# A nanobody interface, mutation by mutation

The target is a PIN domain-containing protein from Actinomycetota.

Target sequence: MADRPPERIAVSVVTIGELRLGVLAAEDGFVRAQRLRTLSRAEALDPLPVDGEVADAWARLSLSLRVADRRMPLNDSWIAATAMAHRIPVVSQDNDYDDVPGVMVLRV

Starting nanobody, numbered sequentially rather than by an antibody scheme: QVQLQESGGGLVQAGGSLRLSCAASGNISSIDIMGWYRQAPGKEREFVAGIRGSSTFYADSVKGRFTISRDNAKNTVYLQMNSLKPEDTAVYYCAAISLREGEAYWGQGTQVTVSS

Here is the predicted structure of the unmutated complex.
């Protein structure tokens, strides 16, 4: 039962942007402080950029969704593409990633 | 370093309720988020509910039916599941996320089966 090894996780720069938006939009000081702590910790994970490998994964994902007549919000699709390109779980503030094979997104 | 132990699963009729527990032990000071994920046969693991500090988050499919809560003294997170449906049938996994360490920790899972 014992040792389930931990999974390494990453964060997309797109998620960093969403976290920054949440800090800017916070109307309550306590909420803003909590969001700022989360943002600071996520930034320390060396956020993965939207680079050529992510763009390639995004194009493949987008075609797959089109063929399947499925939709995914734009930001979510870039975050999923990051997870696909790097083959690593990524964190997100949203959870529209159900039933995308090989993609693991952890809600934060 | 962090161990998570789920409990509370079982067989229940549609419309029924269950309460899942997840006890955390080990080096838990770095944990930022705790939550629940589930995996039905042949499907990918999906988010159910999470708690970060005093903030709670839910998947759309469970809002209004499930409630996540935390007992800080016991380092235990609970998932109260009401109005259960057959589509809620899955193995439920407790997760703990450390952004500081860049790691996610998982429990072994507990089976929830909802019969019609």
């Amino acid at each position: 039962m014992a040792d389930r090894p931990p999974e390494r996780i990453a964060v997309s720069v797109v998620t960093i942007g969403e976290l920054r938006l949440g800090v800017l939009a916070a109307e309550d000081g306590f909420v803003r402080a909590q969001r700022l702590r989360t943002l600071s910790r996520a930034e320390a994970l060396d956020p993965l950029p939207v680079d050529g490998e992510v763009a390639d994964a995004w194009a493949r994902l987008s075609l797959s969704l089109r063929v399947a007549d499925r939709r995914m919000p734009l930001n979510d699709s870039w975050i999923a593409a990051t997870a696909m390109a790097h083959r690593i779980p990524v964190v997100s503030q949203d959870n529209d990633y159900d039933d995308v094979p090989g993609v693991m997104v952890l809600r934060v | 370093q962090v161990q998570l132990q789920e409990s509370g699963g079982g067989l229940v009729q549609a419309g029924g309720s269950l309460r899942l527990s997840c006890a955390a032990s080990g080096n838990i000071s770095s944990i930022d988020i705790m939550g629940w994920y589930r995996q039905a046969p042949g499907k990918e693991r999906e988010f159910v509910a999470g708690i970060r500090g005093s903030s709670t988050f839910y998947a759309d499919s469970v809002k209004g039916r499930f409630t996540i809560s935390r007992d800080n003294a016991k380092n235990t997170v609970y998932l109260q599941m009401n109005s259960l449906k057959p589509e809620d049938t899955a193995v439920y996994y407790c997760a703990a996320i450390s952004l500081r360490e860049g790691e996610a920790y998982w429990g072994q899972g507990t089976q929830v089966t909802v019969s019609s």

All structures and binding effects here come from computation, not experiment.

## The CDR3 backbone and its neighbours

The first design is p.Ile33Trp/p.Gly102Met/p.Ala104Tyr. In the binder, Ile33 of CDR1 rests against target Val108, while Gly102 and Ala104 of CDR3 form backbone-to-backbone hydrogen bonds with target Ile9 and Glu7. Predicted binding is much weaker than for the parent sequence, meaning the best design so far. No reliable bound arrangement emerges. Added bulk may obstruct the backbone pairing, though no single mutation can be blamed.

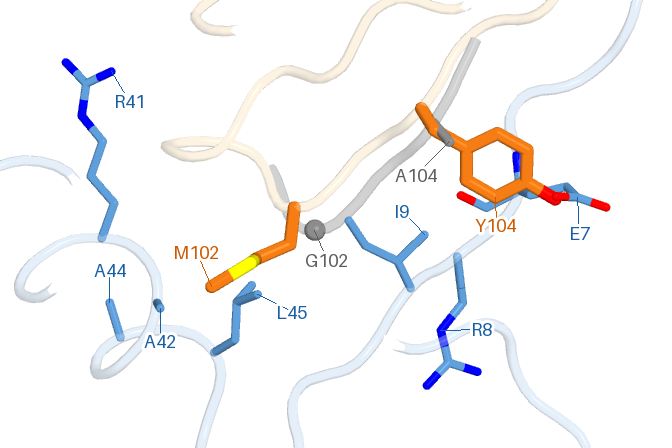
Binder p.Gly102Met/p.Ala104Tyr on the parent's pose, with old side chains gray, new ones orange, and target residues, including Glu7, Ile9 and Leu45, blue. These views use one predicted model apiece and draw its polar contacts as dashes; the description keeps to bonds found in a majority of the models.

Next, p.Phe57Met/p.Gly102Tyr/p.Glu103Arg changes the same glycine, a CDR2 ring touching target Arg107, and a CDR3 glutamate against target Pro6. The combination is predicted to destabilize the complex greatly. The binder's placement becomes uncertain, so new contacts cannot be read, but the shared loss of glycine makes it a suspect.

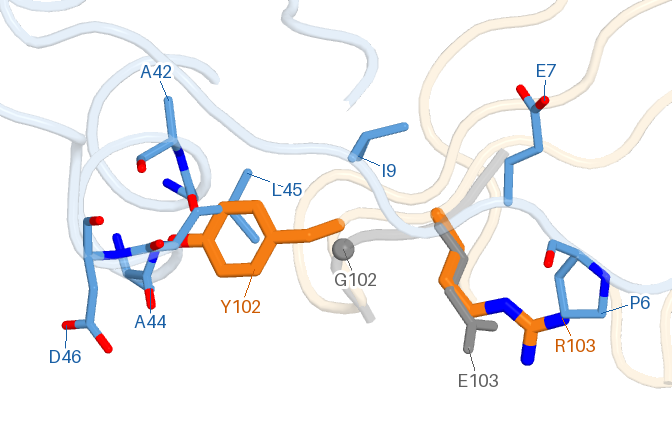
Binder p.Gly102Tyr/p.Glu103Arg, overlaid on the parent's pose near target Pro6, Ile9 and Leu45.

With p.Gly102Tyr alone, only the backbone partner of target Ile9 changes. Predicted binding is much weaker, with no dependable pose, so this mutation suffices to do the damage. Glycine lacks a side chain and adopts backbone angles that other residues resist; either property could be what lets CDR3 approach so closely.

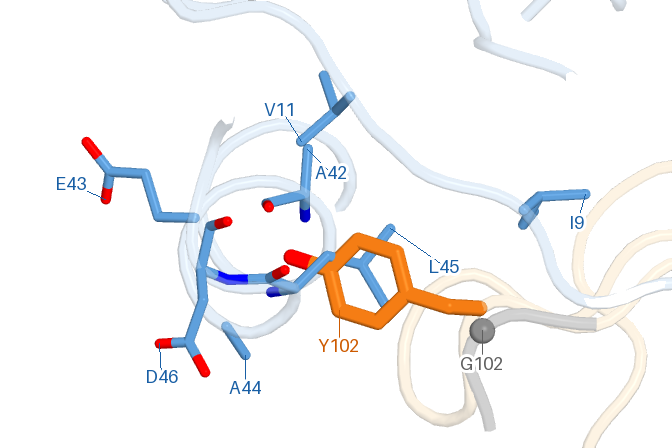
Binder p.Gly102Tyr, overlaid on the parent's pose near target Ile9, Ala44 and Leu45.

In p.Tyr58Ser/p.Ile97Ala/p.Glu103Arg, the old CDR2 tyrosine grazes target Arg107, the CDR3 isoleucine lies against target Leu106 and Val108, and the glutamate meets target Pro6. The modelled complex is far less stable and has no well-defined arrangement. Trimming isoleucine to alanine plausibly leaves a hydrophobic gap, although the other mutations may contribute.

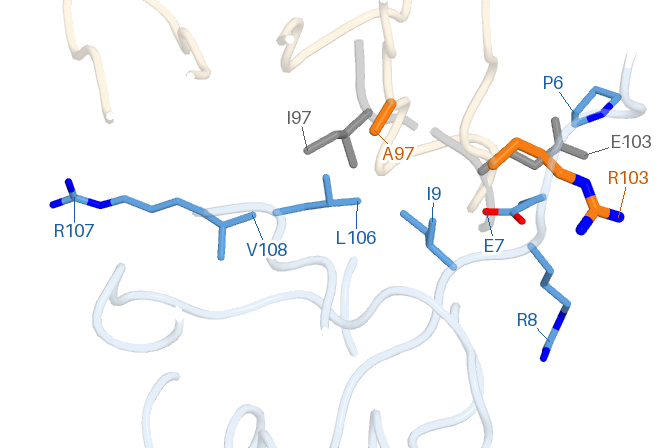
Binder p.Ile97Ala/p.Glu103Arg with target Pro6, Arg8, Leu106 and Val108.

The design p.Tyr58Phe/p.Gly102Arg/p.Ala104Tyr removes a hydroxyl from the ring near target Arg107 and enlarges the backbone partners of target Ile9 and Glu7. Binding is predicted to be much weaker. The binder cannot be placed reliably, which fits a need for small residues along the paired backbone without proving it.

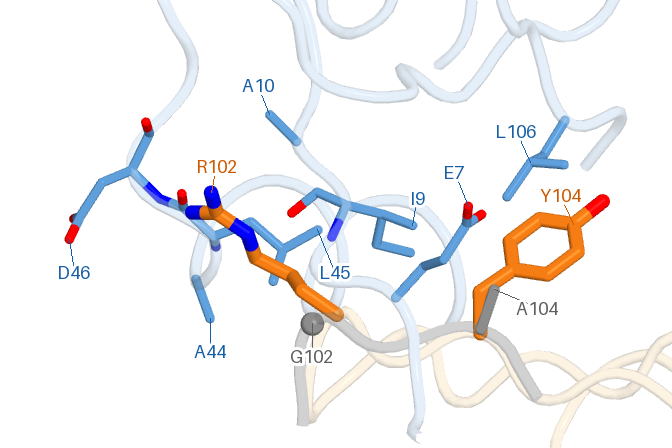
Binder p.Gly102Arg/p.Ala104Tyr, overlaid on the parent's pose near target Glu7, Ile9 and Leu45.

With p.Asp32Gln/p.Tyr58Trp/p.Ile97Leu, the changes fall on CDR1's salt bridge to target Arg41, the light contact with target Arg107, and the packing against target Leu106 and Val108. Together they are predicted to destabilize the complex severely, leaving no trustworthy pose. Glutamine lacks aspartate's charge, and leucine branches differently from isoleucine; either could matter. The starting nanobody remains the parent sequence.

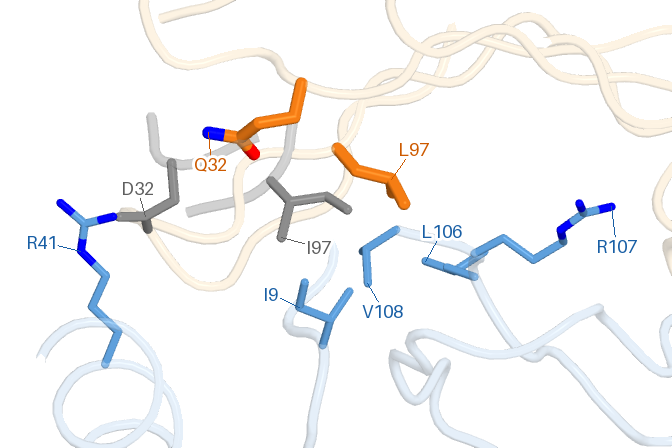
Binder p.Asp32Gln/p.Ile97Leu with target Arg41, Leu106 and Val108.

## The rim and the target's N-terminal segment

In p.Ser29Glu/p.Arg100Gln/p.Glu103Met, binder Ser29 in CDR1 and Arg100 in CDR3 start without steady contacts, while Glu103 touches target Pro6. Predicted binding is stronger, and this becomes the parent sequence. Binder Met103 spans target Pro6, Glu7 and Arg8, Gln100 brushes target Arg41, and Glu29 finds no steady partner. Framework Tyr93 and Trp106 gain packing against target Arg4, although binder Arg45 also nears that like charge. Methionine's flexible, nonpolar chain may cover this segment better, and removing binder Arg100 may ease repulsion from target Arg41, but the contributions cannot be separated.

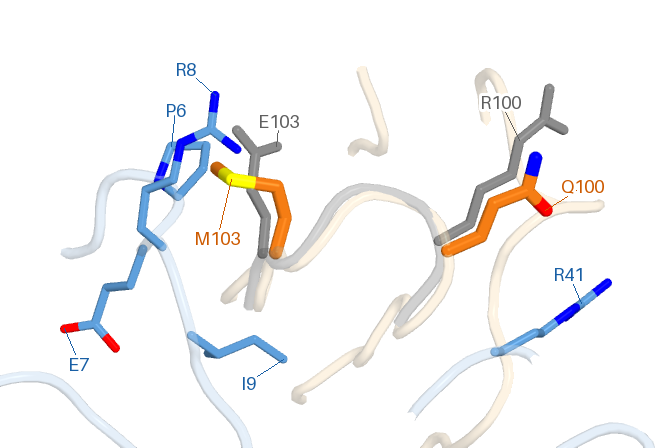
Binder p.Arg100Gln/p.Glu103Met with target Pro6, Glu7, Arg8 and Arg41.

Next comes p.Gly53Leu/p.Tyr58Ser/p.Ala95Met. Binder Gly53 in CDR2 and Ala95 in CDR3 have no consistent partners, and Tyr58 now just reaches target Asn95. The set is predicted to stabilize the complex and is carried forward. Binder Leu53 meets target Gln34, while Ser58 and Met95 make no steady contact. Framework Tyr37 and Arg45 lose their packing against target Leu106 and Met104, respectively. Leucine's new reach to the target helix may explain the gain, though it is not tested alone.

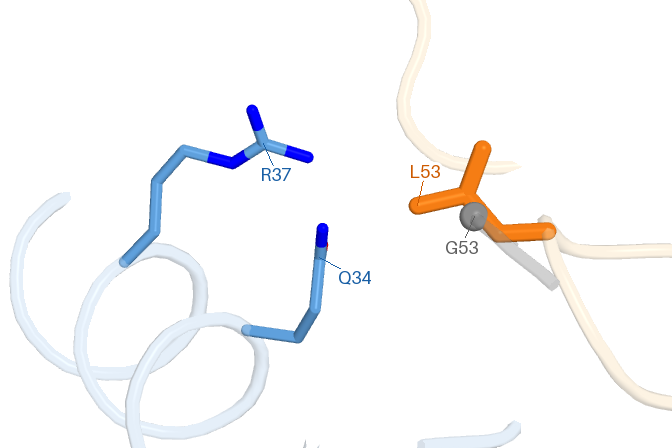
Binder p.Gly53Leu with target Gln34 and Arg37.

The design p.Ser55Leu/p.Met103Ser/p.Ala104Asp alters a CDR2 serine without steady contacts, the methionine along target Pro6 to Arg8, and the alanine paired with target Glu7. Predicted binding is far weaker, and the binding mode is unresolved. Serine probably gives up methionine's packing, while aspartate could be repelled by target Glu7.

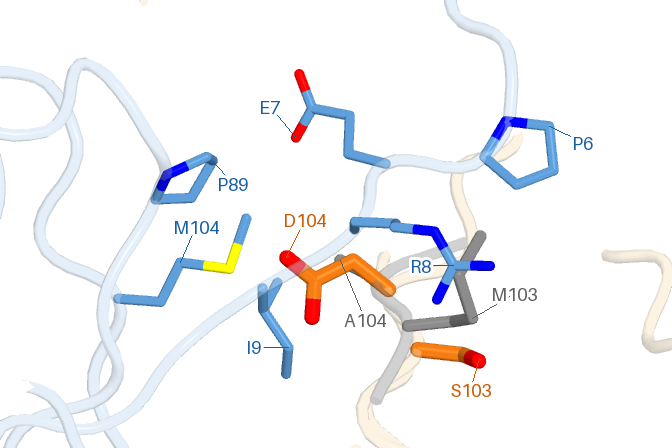
Binder p.Met103Ser/p.Ala104Asp, overlaid on the parent's pose near target Pro6, Glu7 and Arg8.

In p.Gly102Tyr/p.Met103Asp/p.Tyr105Ile, the old CDR3 residues all follow target Pro6 to Ile9, with binder Tyr105 against the proline. A large destabilization is predicted, with no credible pose. The glycine replacement, already damaging alone in the starting nanobody, may be enough, so little can be learned about its companions.

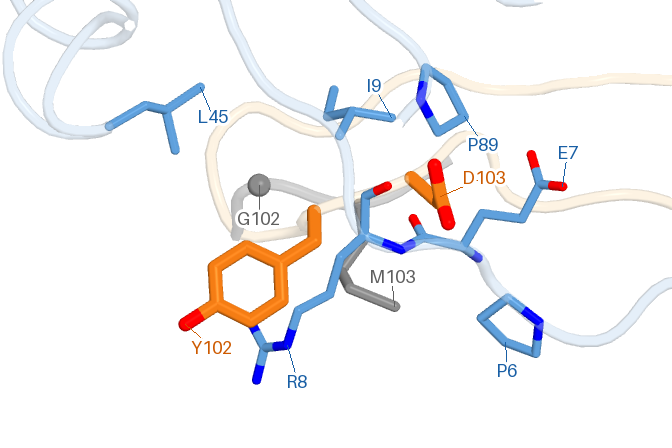
Binder p.Gly102Tyr/p.Met103Asp, overlaid on the parent's pose near target Pro6, Arg8 and Ile9.

## The target's C-terminus and the nearby helix

The single mutation p.Ile33Arg replaces a CDR1 residue that initially touches target Val108 but has no steady contact in the current parent sequence. Binding is predicted to be stronger, and the arginine is kept. It hydrogen-bonds to target Gln93 and the backbones of target Ser92 and Val108, and also lies against that valine. Framework Tyr37 and Glu44 gain packing against target Val108 and Pro101, although binder Glu46 approaches the like-charged target Asp99. Arginine's length and multiple hydrogen-bond donors probably suit oxygen atoms that isoleucine cannot engage.

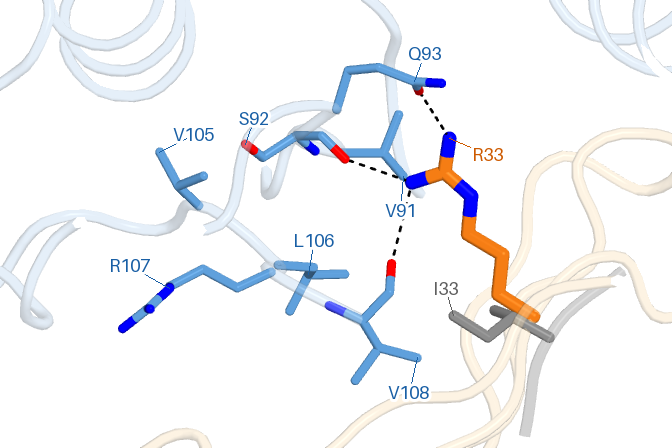
Binder p.Ile33Arg with target Ser92, Gln93 and Val108.

For p.Glu29Gln/p.Asp32Gln/p.Ile97Phe, the parent sequence has the Glu29 backbone bonded to target Arg37 and Arg41, Asp32 salt-bridged to target Arg41, and Ile97 against target Val91, Leu106 and Val108. Predicted binding becomes much weaker. Binder Gln29 has no steady contact, Gln32 trades the salt bridge for a hydrogen bond to target Thr38, and Phe97 touches target Ile9, Val91 and Val108. Binder Arg33 loses its bonds to target Ser92 and Gln93. Removing negative charge beside the helix's arginines likely costs attraction, and the larger ring may displace its neighbours.

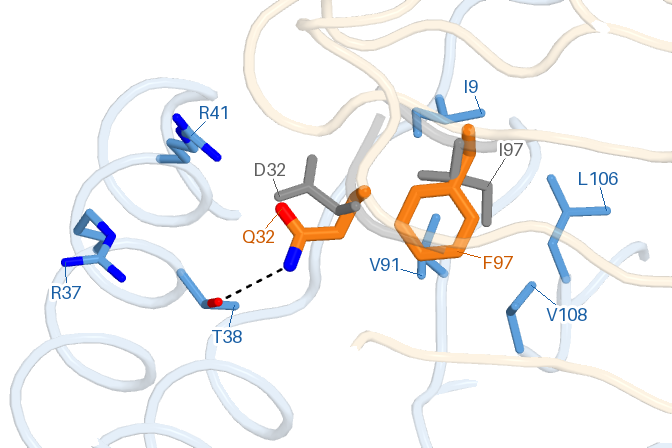
Binder p.Asp32Gln/p.Ile97Phe with target Ile9, Thr38, Arg41 and Val91.

In p.Arg52Val/p.Ile97Tyr/p.Ala104Tyr, the old CDR2 arginine bonds to the backbones of target Ser92 and Gln93, the isoleucine occupies the hydrophobic patch around target Leu106, and the alanine pairs with target Glu7. The mutations are predicted to destabilize the complex greatly. No clear pose remains. Valine cannot replace arginine's hydrogen bonds, and both tyrosines may be too large.

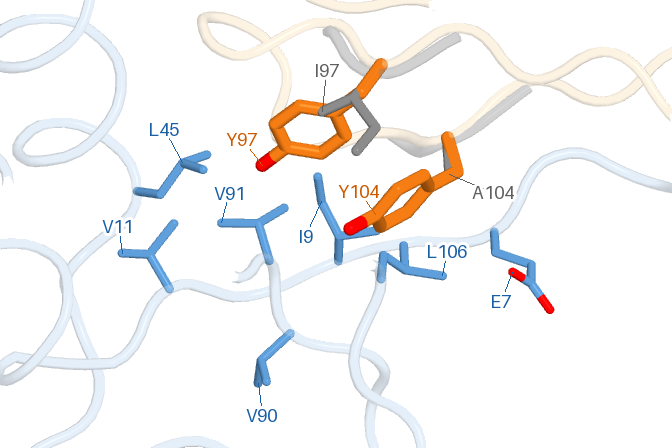
Binder p.Ile97Tyr/p.Ala104Tyr, overlaid on the parent's pose near target Glu7, Val91 and Leu106.

On its own, p.Leu99Gly removes a CDR3 side chain nestled against target Arg41, Leu45 and Val91. Predicted binding is much weaker, and the binder has no reliable placement. The leucine probably acts as a hydrophobic anchor between the target's helix and loop; glycine may also make CDR3 too flexible.

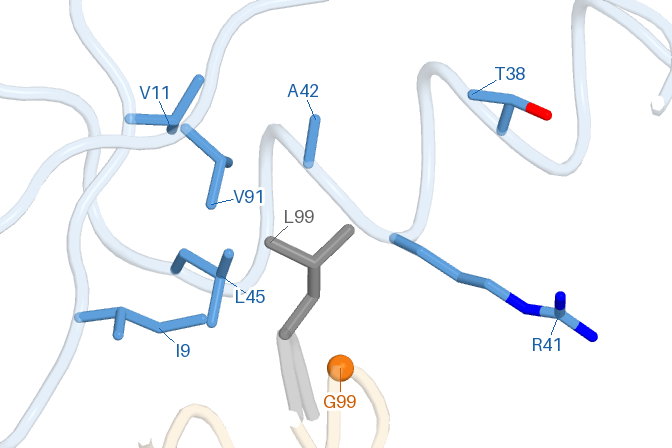
Binder p.Leu99Gly with target Arg41, Leu45 and Val91.

## Around the target's Ser92 and Gln93 loop

The design p.Arg33Asp/p.Gly102Asn/p.Ala104Asp changes the arginine linking target Ser92, Gln93 and Val108, plus the backbone partners of target Ile9 and Glu7. The computed complex is far less stable, with no arrangement firm enough to interpret. Aspartate lacks arginine's reach and donors, but disturbed CDR3 pairing is an equally plausible cause.

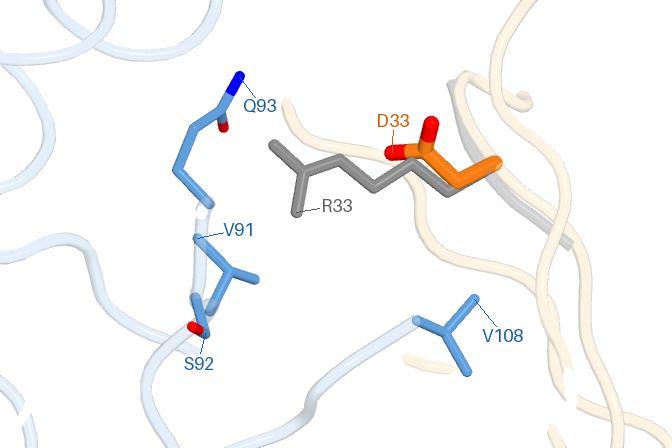
Binder p.Arg33Asp, overlaid on the parent's pose near target Ser92, Gln93 and Val108.

Next is p.Arg52His/p.Phe57Tyr/p.Met95Val. Binder Arg52 holds target Ser92 and Gln93, Phe57 touches target Asn95 and Val108, and Met95 now reaches target Leu106 and Val108. Predicted binding is weaker. Binder His52 bonds to target Thr38 instead, Tyr57 keeps only target Asn95, and Val95 only target Val108. Some packing appears elsewhere, but binder Ile97 and Leu99 lose target Val91, and Arg33 loses target Ser92. The shorter histidine and valine may be unable to span the same gaps.

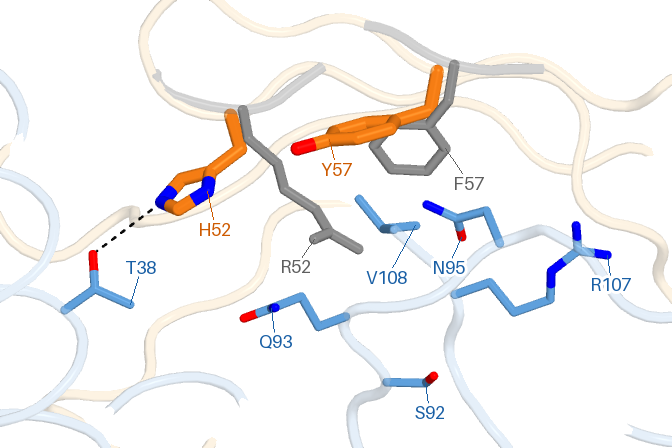
Binder p.Arg52His/p.Phe57Tyr with target Thr38, Ser92, Gln93 and Asn95.

With p.Arg33His/p.Ile97Phe/p.Ala104Gln, the changes reach the arginine bonded to this loop, the isoleucine on the hydrophobic patch, and the alanine opposite target Glu7. They are predicted to destabilize the complex markedly. Binder His33 shifts to target Arg107, and Phe97 touches target Ile9 and Leu106 through Val108, but not Val91. Binder Gln104 retains the backbone bond and meets target Leu106, while Glu29 and Tyr37 lose hydrogen bonds to target Arg41 and Arg107. The new contacts apparently cannot repay the disrupted network.

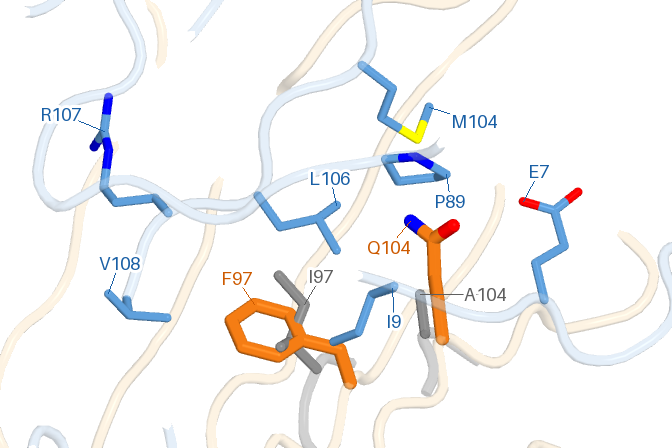
Binder p.Ile97Phe/p.Ala104Gln with target Glu7, Ile9, Leu106 and Val108.

In p.Arg33Tyr/p.Met34Ile/p.Gln100Tyr, the same arginine changes alongside its CDR1 neighbour, which skims target Val108, and a glutamine now hydrogen-bonded to target Arg41. Much weaker binding is predicted. Binder Tyr33 rests on target Arg107 and Val108 without the former hydrogen bonds, Ile34 has no steady contact, and Tyr100 hardly reaches target Arg41. Binder Asp32 gains a salt bridge to target Arg37, but Glu44 releases target Pro101 and Gly102. Aromatic bulk seems a poor substitute for these polar contacts.

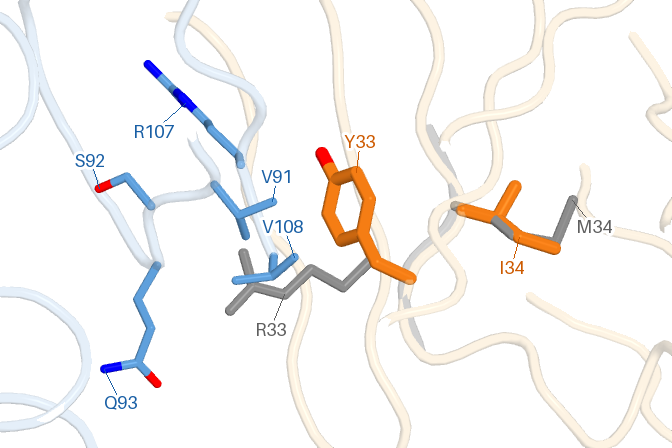
Binder p.Arg33Tyr/p.Met34Ile with target Ser92, Gln93, Arg107 and Val108.

## The whole interface

The best design overall is p.Ser29Glu/p.Ile33Arg/p.Gly53Leu/p.Tyr58Ser/p.Ala95Met/p.Arg100Gln/p.Glu103Met. Its predicted binding is much stronger than the starting nanobody's, and its interface is modelled with confidence.

Its sequence: QVQLQESGGGLVQAGGSLRLSCAASGNIESIDRMGWYRQAPGKEREFVAGIRLSSTFSADSVKGRFTISRDNAKNTVYLQMNSLKPEDTAVYYCMAISLQEGMAYWGQGTQVTVSS

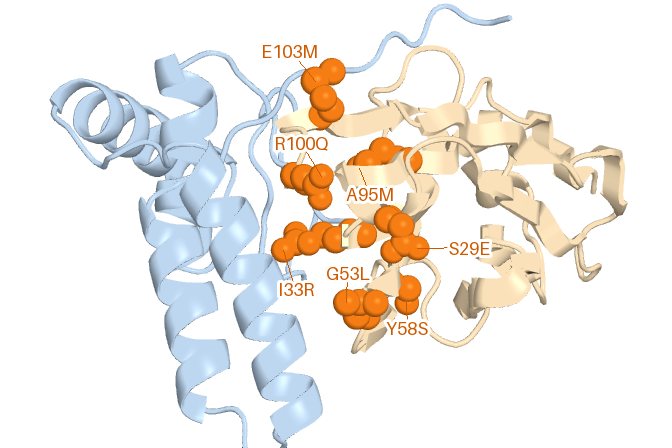
The whole complex, with the target pale blue, the binder pale orange, and side chains that differ from the start as orange spheres.

Along the target's N-terminal segment, the predictions favor small binder residues, Gly102 and Ala104, pairing with the backbone of target Ile9 and Glu7, with Met103 supplying packing between them. On the hydrophobic surface of target Leu45, Val91, Leu106 and Val108, they favor nonpolar, nonaromatic side chains: binder Met95, Ile97 and Leu99.

Around target Ser92 and Gln93, they favor the long hydrogen-bond donors of binder Arg33 and Arg52. Facing the helix that bears target Arg37 and Arg41, they favor acidic or neutral polar residues, namely binder Glu29, Asp32 and Gln100, with Leu53 reaching target Gln34.

The evidence is cleanest for binder Arg33, Leu99 and Gly102, each isolated by a single mutation; the other preferences are inferred from combinations. The predictions argue against crowding the paired CDR3 backbone, shrinking the hydrophobic anchors, placing a ring at binder position 97, removing negative charge beside target Arg41, and replacing either arginine that holds the target's Ser92 and Gln93.